The target was a DUF5133 domain-containing protein.

Its sequence: MLVPDPKVVRGLLTRYATLQIAQAERHSPAVARELEDVSYTLCVMTGTSSIHDAVARADNLLAQERSAAGRAADPDGESGLPLAV

The starting minibinder: SDNMTEDEKEELGKERIRRFRGTVKMGKKLYELFPNSDVALEIIVYHLIKSIKRLIKLAKKSPKAAKWMIKNIDLIKEGIDFAEDLIKILNN

Folding the sequences together gives this model.
Amino acid sequence: MLVPDPKVVRGLLTRYATLQIAQAERHSPAVARELEDVSYTLCVMTGTSSIHDAVARADNLLAQERSAAGRAADPDGESGLPLAV
Amino acid sequence: SDNMTEDEKEELGKERIRRFRGTVKMGKKLYELFPNSDVALEIIVYHLIKSIKRLIKLAKKSPKAAKWMIKNIDLIKEGIDFAEDLIKILNN
């Protein structure tokens, strides 16, 4: 069974969090639609039926990949990397 | 351009405060829902800092916008403290 590409998973999580903040800053039907699309994609990619489970599974995947790679991220730096589907 | 009137700058300041309130509120919701998501925490910090920088930049250019931001200083402090807390978590 193929494991989702960590780069793609990270991009979708980034997009999800970005869209949630954007919608809370200003209501937008376009942003709401993109949120639905990203949430669906995350659920399908992670084999889950809810966004909460999808994010949790995605985070576990990224944590495992980070442990295997050593230093994977700079938590103090800017990491605004918008990856669209 | 520099063609914005002081009234237009004041309205921009009000809009940026309103958006910043949304950023802080949603950031806290995302942290409550996904406290172990480094990606989510990084995105929250990024948007908090970006918004704070935009508020400061406008305040330097407009006395009316600066006055509005002082009126909302508790919210700005809340957002700064939250960003600092998240940065500490990400560094552990």

Every structure and binding outcome here was computed, and none was measured.

## Step 1: G22→Y

Let's begin in the binder's first helix with G22→Y, at a glycine that only grazed target A24. With this swap, the binder ranked far below the starting design in predicted binding. No reliable complex emerged, perhaps because a tyrosine ring needed room that glycine, with no side chain, did not.

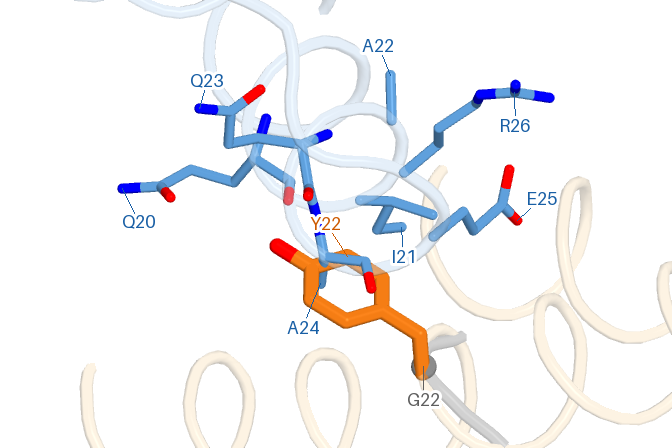
G22→Y laid onto the earlier pose near target I21, A24 and E25, with the old residue gray, the new orange and the target's blue. Here and below, any dashes link polar atoms that lie close in one sampled model; the text goes by what most predictions agree on, which may be fewer bonds.

## Step 2: M26→L

One turn along, M26→L replaced a methionine that lay against target Q20, I21 and A24. This variant was dropped, as it was predicted to bind far worse. Its placement on the target became uncertain. Leucine is also hydrophobic, so the trouble may have been its shorter, branched shape.

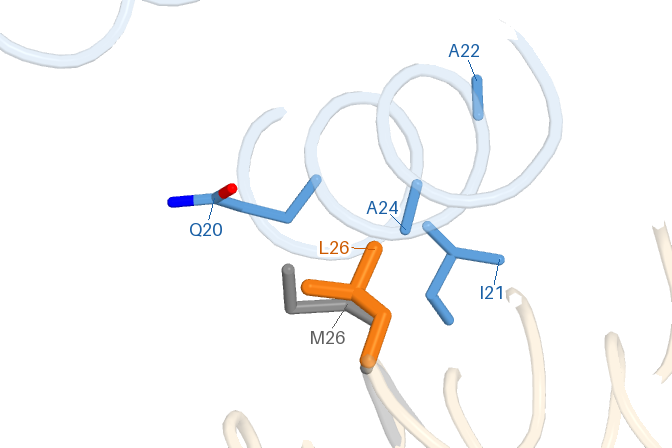
M26→L laid onto the earlier pose beside target Q20, I21 and A24.

## Step 3: L55→I

In the binder's second helix, L55→I changed a residue with no lasting target contact. The bottom line was improved predicted binding, and the swap was carried forward. Isoleucine made no lasting contact either, so the contacts did not explain the gain.

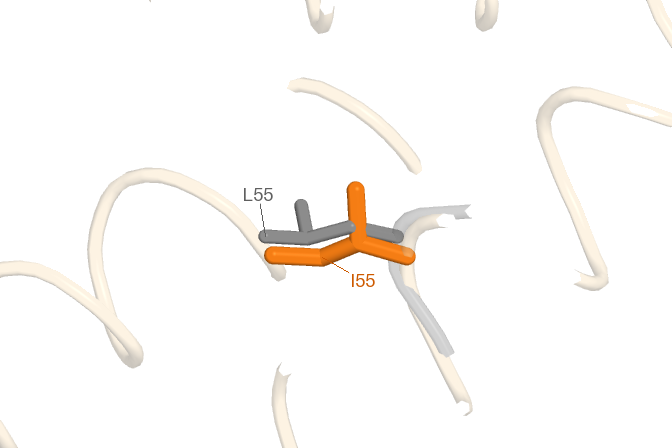
L55→I, with no target residue close enough to show.

## Step 4: L30→E

Back on the first helix, L30→E replaced a leucine resting against target Q20 and I21. Relative to the best design so far, it greatly weakened the modelled association. No convincing bound arrangement remained, plausibly because a charged group is costly to bury beside an isoleucine.

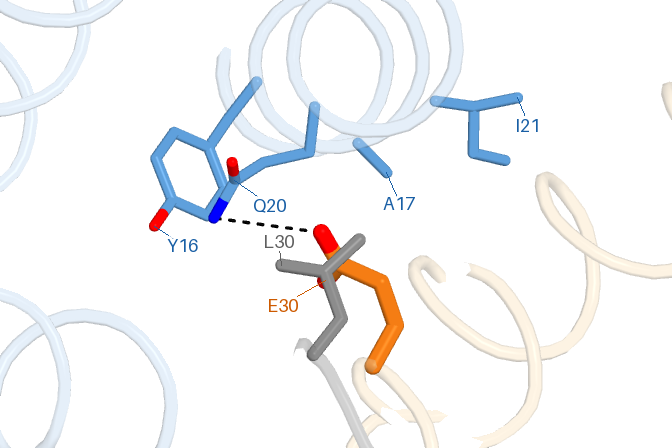
L30→E with target Y16, A17, Q20 and I21.

## Step 5: M26→N

M26→N brought us back to the methionine spanning target Q20, I21 and A24. In short, it seemed to hurt predicted binding badly. The binder found no dependable position, and asparagine was probably too short and polar to cover that patch.

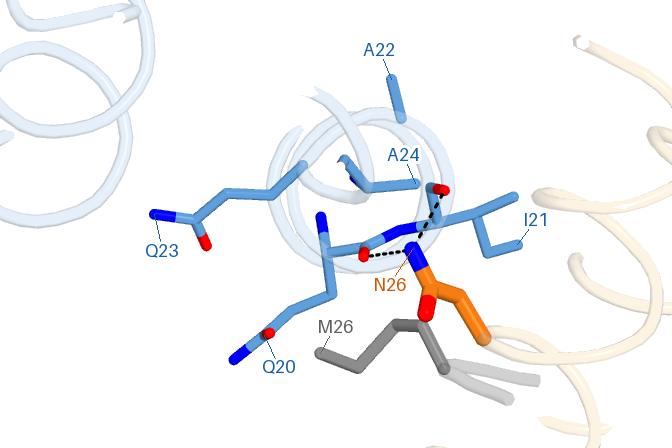
M26→N with target Q20, I21 and A24.

## Step 6: I43→D

On the second helix, I43→D replaced an isoleucine nestled against target T14 and A17. In this mutant, computed binding was sharply diminished. There was no trustworthy complex to inspect, but pulling aspartate's charge out of water against those uncharged residues was a likely cost.

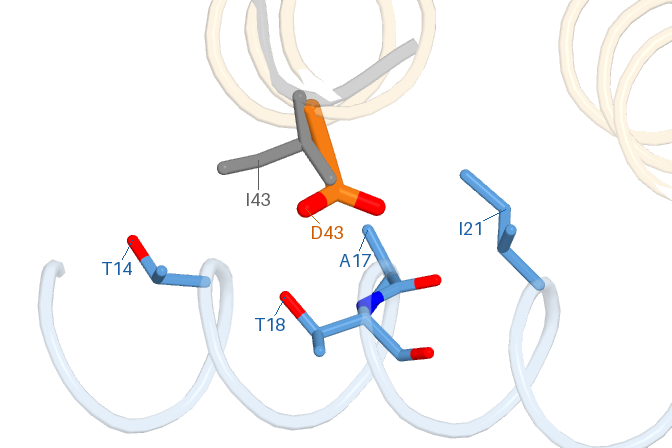
I43→D laid onto the earlier pose near target T14, A17, T18 and I21.

## Step 7: S37→D

Now consider the loop between those helices, where S37→D changed a serine hydrogen-bonded to target D59. With this swap, predicted binding fell far below that of the best design so far. The binder could not be placed with confidence. A hydrogen-bond donor had become a negative charge, which target D59 probably repelled.

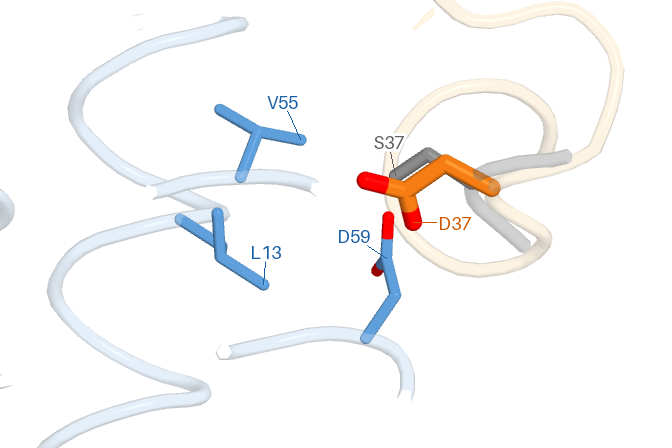
S37→D laid onto the earlier pose near target L13, V55 and D59.

## Step 8: M26→Q

M26→Q put a side chain of similar length where methionine touched target Q20, I21 and A24. The variant was set aside, with far worse predicted binding and no well-defined complex. Taken with leucine and asparagine, this suggested that the site needed both methionine's flexible reach and its nonpolar character.

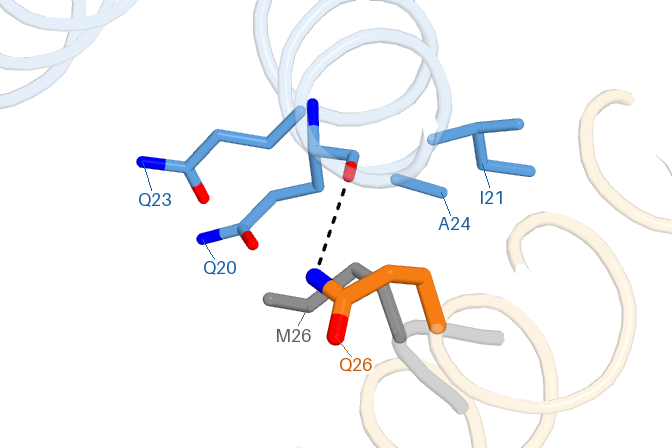
M26→Q with target Q20, I21, Q23 and A24.

## Step 9: G22→W

G22→W placed tryptophan where the first helix's glycine brushed target A24. The upshot was much poorer predicted binding. As with tyrosine, no reliable arrangement emerged. Both aromatic side chains may have held the helix away from the target, though smaller replacements went untested.

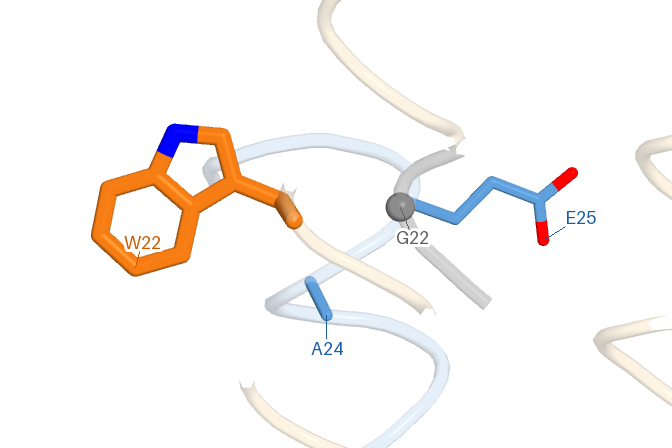
G22→W with target A24 and E25.

## Step 10: D38→N

At the start of the second helix, D38→N neutralized an aspartate in marginal contact with target R66. Compared with the best design so far, it greatly weakened the predicted association. Asparagine held no persistent contact, although binder V39 picked up packing against target R10. Lost attraction to the target's R66 may have mattered, but so faint a contact hardly explained so large a drop.

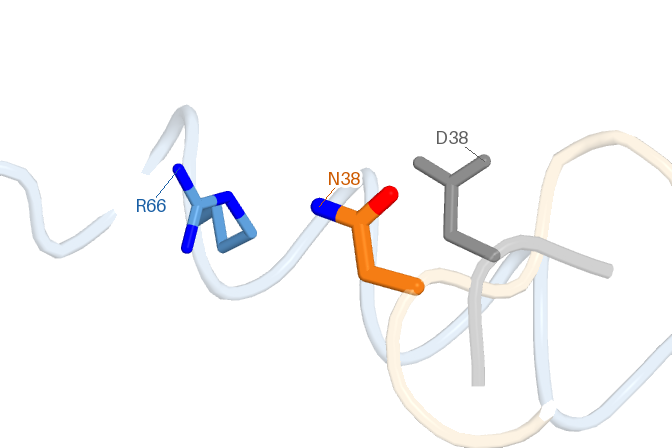
D38→N with target R66.

## Step 11: A40→L

Two residues on, A40→L enlarged an alanine that just reached target A17. This variant was a keeper, predicted to bind better. Leucine settled against target L13, Y16 and A17, while binder L30 lost its contact with target I21. The larger hydrophobic side chain probably filled space that alanine had left empty.

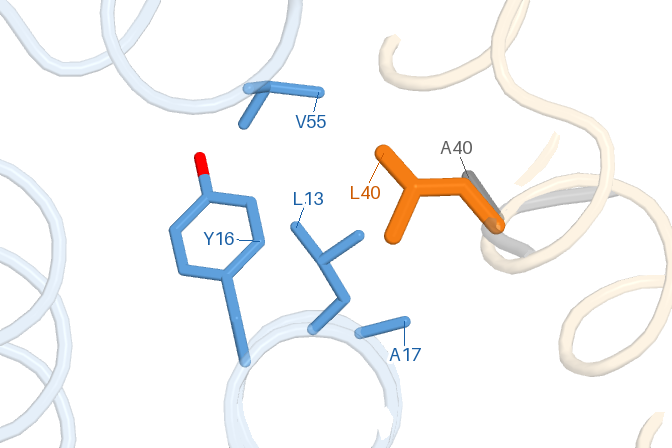
A40→L with target L13, Y16, A17 and V55.

## Step 12: I43→K

With binder I55 and L40 in place, I43→K revisited the isoleucine against target T14 and A17. Put briefly, it seemed to hurt predicted binding, and isoleucine stayed. Lysine still touched both residues. Its long hydrocarbon stem may have preserved packing that aspartate could not, while its charge remained a poor match.

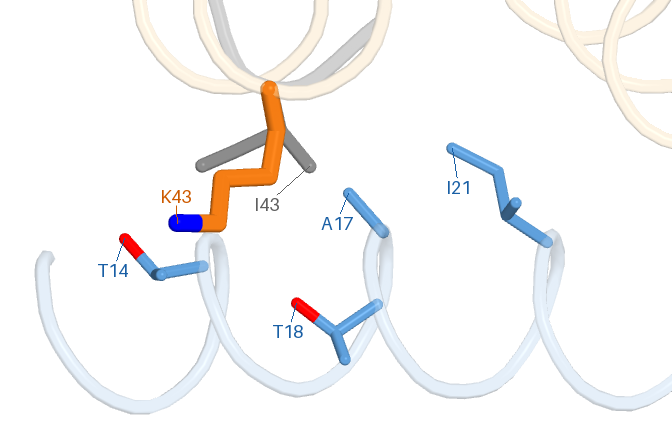
I43→K with target T14, A17, T18 and I21.

## Step 13: E15→D

In the first helix, E15→D shortened a glutamate that formed a salt bridge with target R26. The mutant's predicted binding was roughly preserved, and the swap was not kept. Aspartate made no lasting contact, while binder L40 gained packing with target V55 and binder H47 a hydrogen bond to target T18. Either the bridge contributed little or those gains offset its loss.

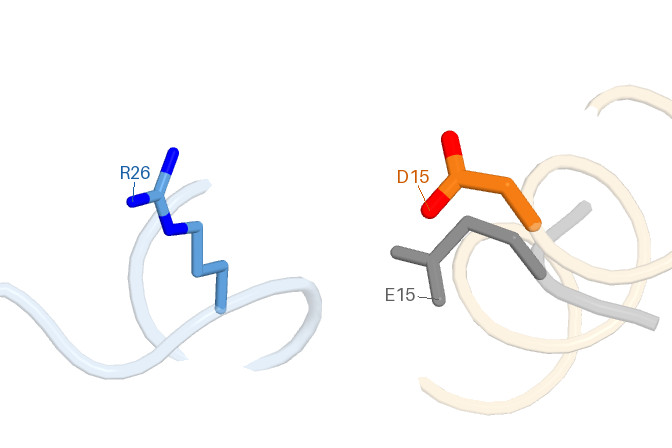
E15→D with target R26.

## Step 14: M69→L

Over in the third helix, M69→L changed a methionine with no regular partner on the target. With this swap, the binder ranked alongside the best design so far in predicted binding, so methionine stayed. Leucine found no partner either, as you might expect of a conservative change outside the interface.

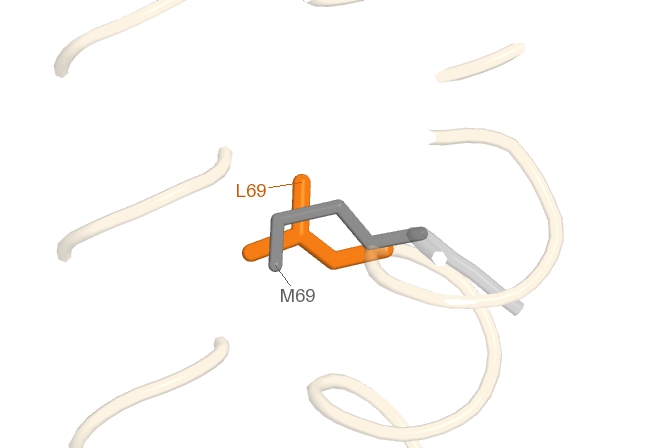
M69→L, with no target residue near enough to draw.

## Step 15: R19→N

R19→N replaced a first-helix arginine that leaned against target E25 and formed a salt bridge with it, but also sat near the positive target R26. The bottom line was essentially unaffected predicted binding, and arginine was retained. Asparagine still touched target E25, without the bridge. Removing an attraction and a repulsion together may have left things even.

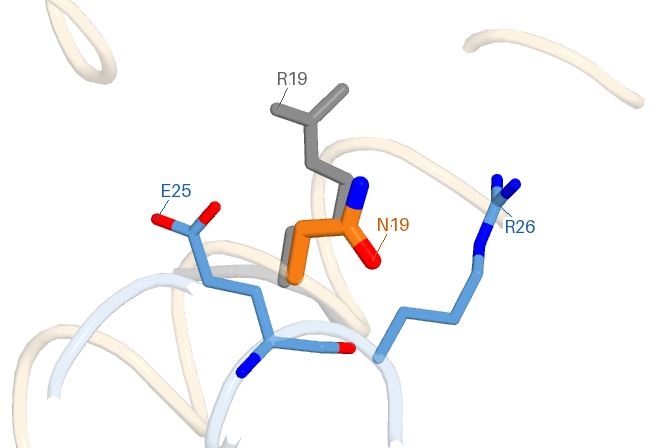
R19→N with target E25 and R26.

## Step 16: I43→T

I43→T put threonine in place of the isoleucine touching target T14 and A17. Relative to the best design so far, it strengthened the predicted association and was kept. Threonine retained only the contact with target A17. Binder L30 also gained contact with that alanine, binder H47 gained packing and a hydrogen bond with target T18, and binder R19 lost its salt bridge to target E25. Uncharged and branched like isoleucine, but smaller, threonine may have let its neighbors settle closer.

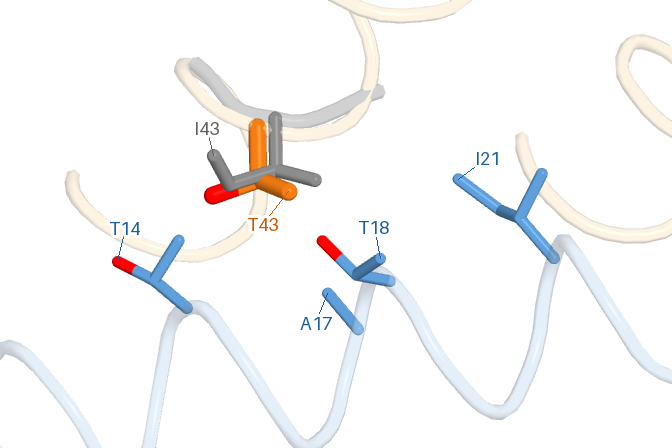
I43→T with target T14, A17, T18 and I21.

## What the predictions favored

The best design overall carried A40→L, I43→T and L55→I, and ranked far above the start in predicted binding, with a confidently modelled interface.

Its sequence: SDNMTEDEKEELGKERIRRFRGTVKMGKKLYELFPNSDVLLETIVYHLIKSIKRIIKLAKKSPKAAKWMIKNIDLIKEGIDFAEDLIKILNN

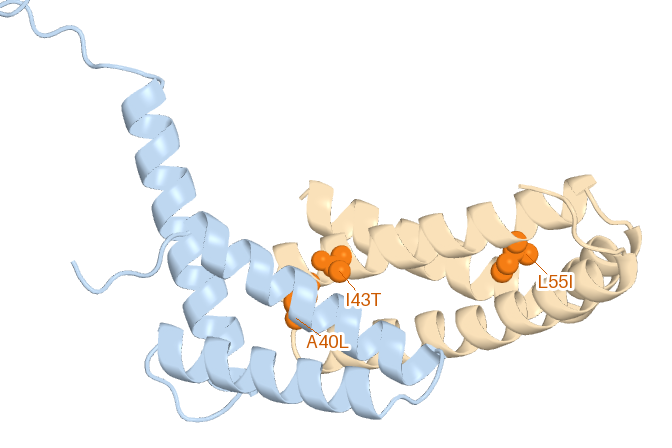
The whole final complex, with the target pale blue, the binder pale orange and side chains that differ from the start as orange spheres.

So what did this target want? The predictions favored closely fitted, largely nonpolar packing along its helix from L13 to A24. On the binder, that meant methionine at 26, a hydrophobic residue such as leucine at 30, leucine over alanine at 40, and a small, uncharged threonine at 43. Binder V39 and F34 extended the packing, the latter onto target H52 and V55, though neither was varied.

Around that core, the predictions preferred a hydrogen-bonding serine at binder position 37, facing target D59, and aspartate at 38. Binder T23, E42 and H47 made polar links to target E25, R10 and T18, respectively, but their importance went untested. Binder positions 15, 19 and 69 each tolerated a swap, and isoleucine at 55 helped for no visible reason.

Finally, the predictions favored avoiding large rings at binder position 22, branched or polar replacements at 26, negative charge at 30 or 37, and charge of either sign at 43.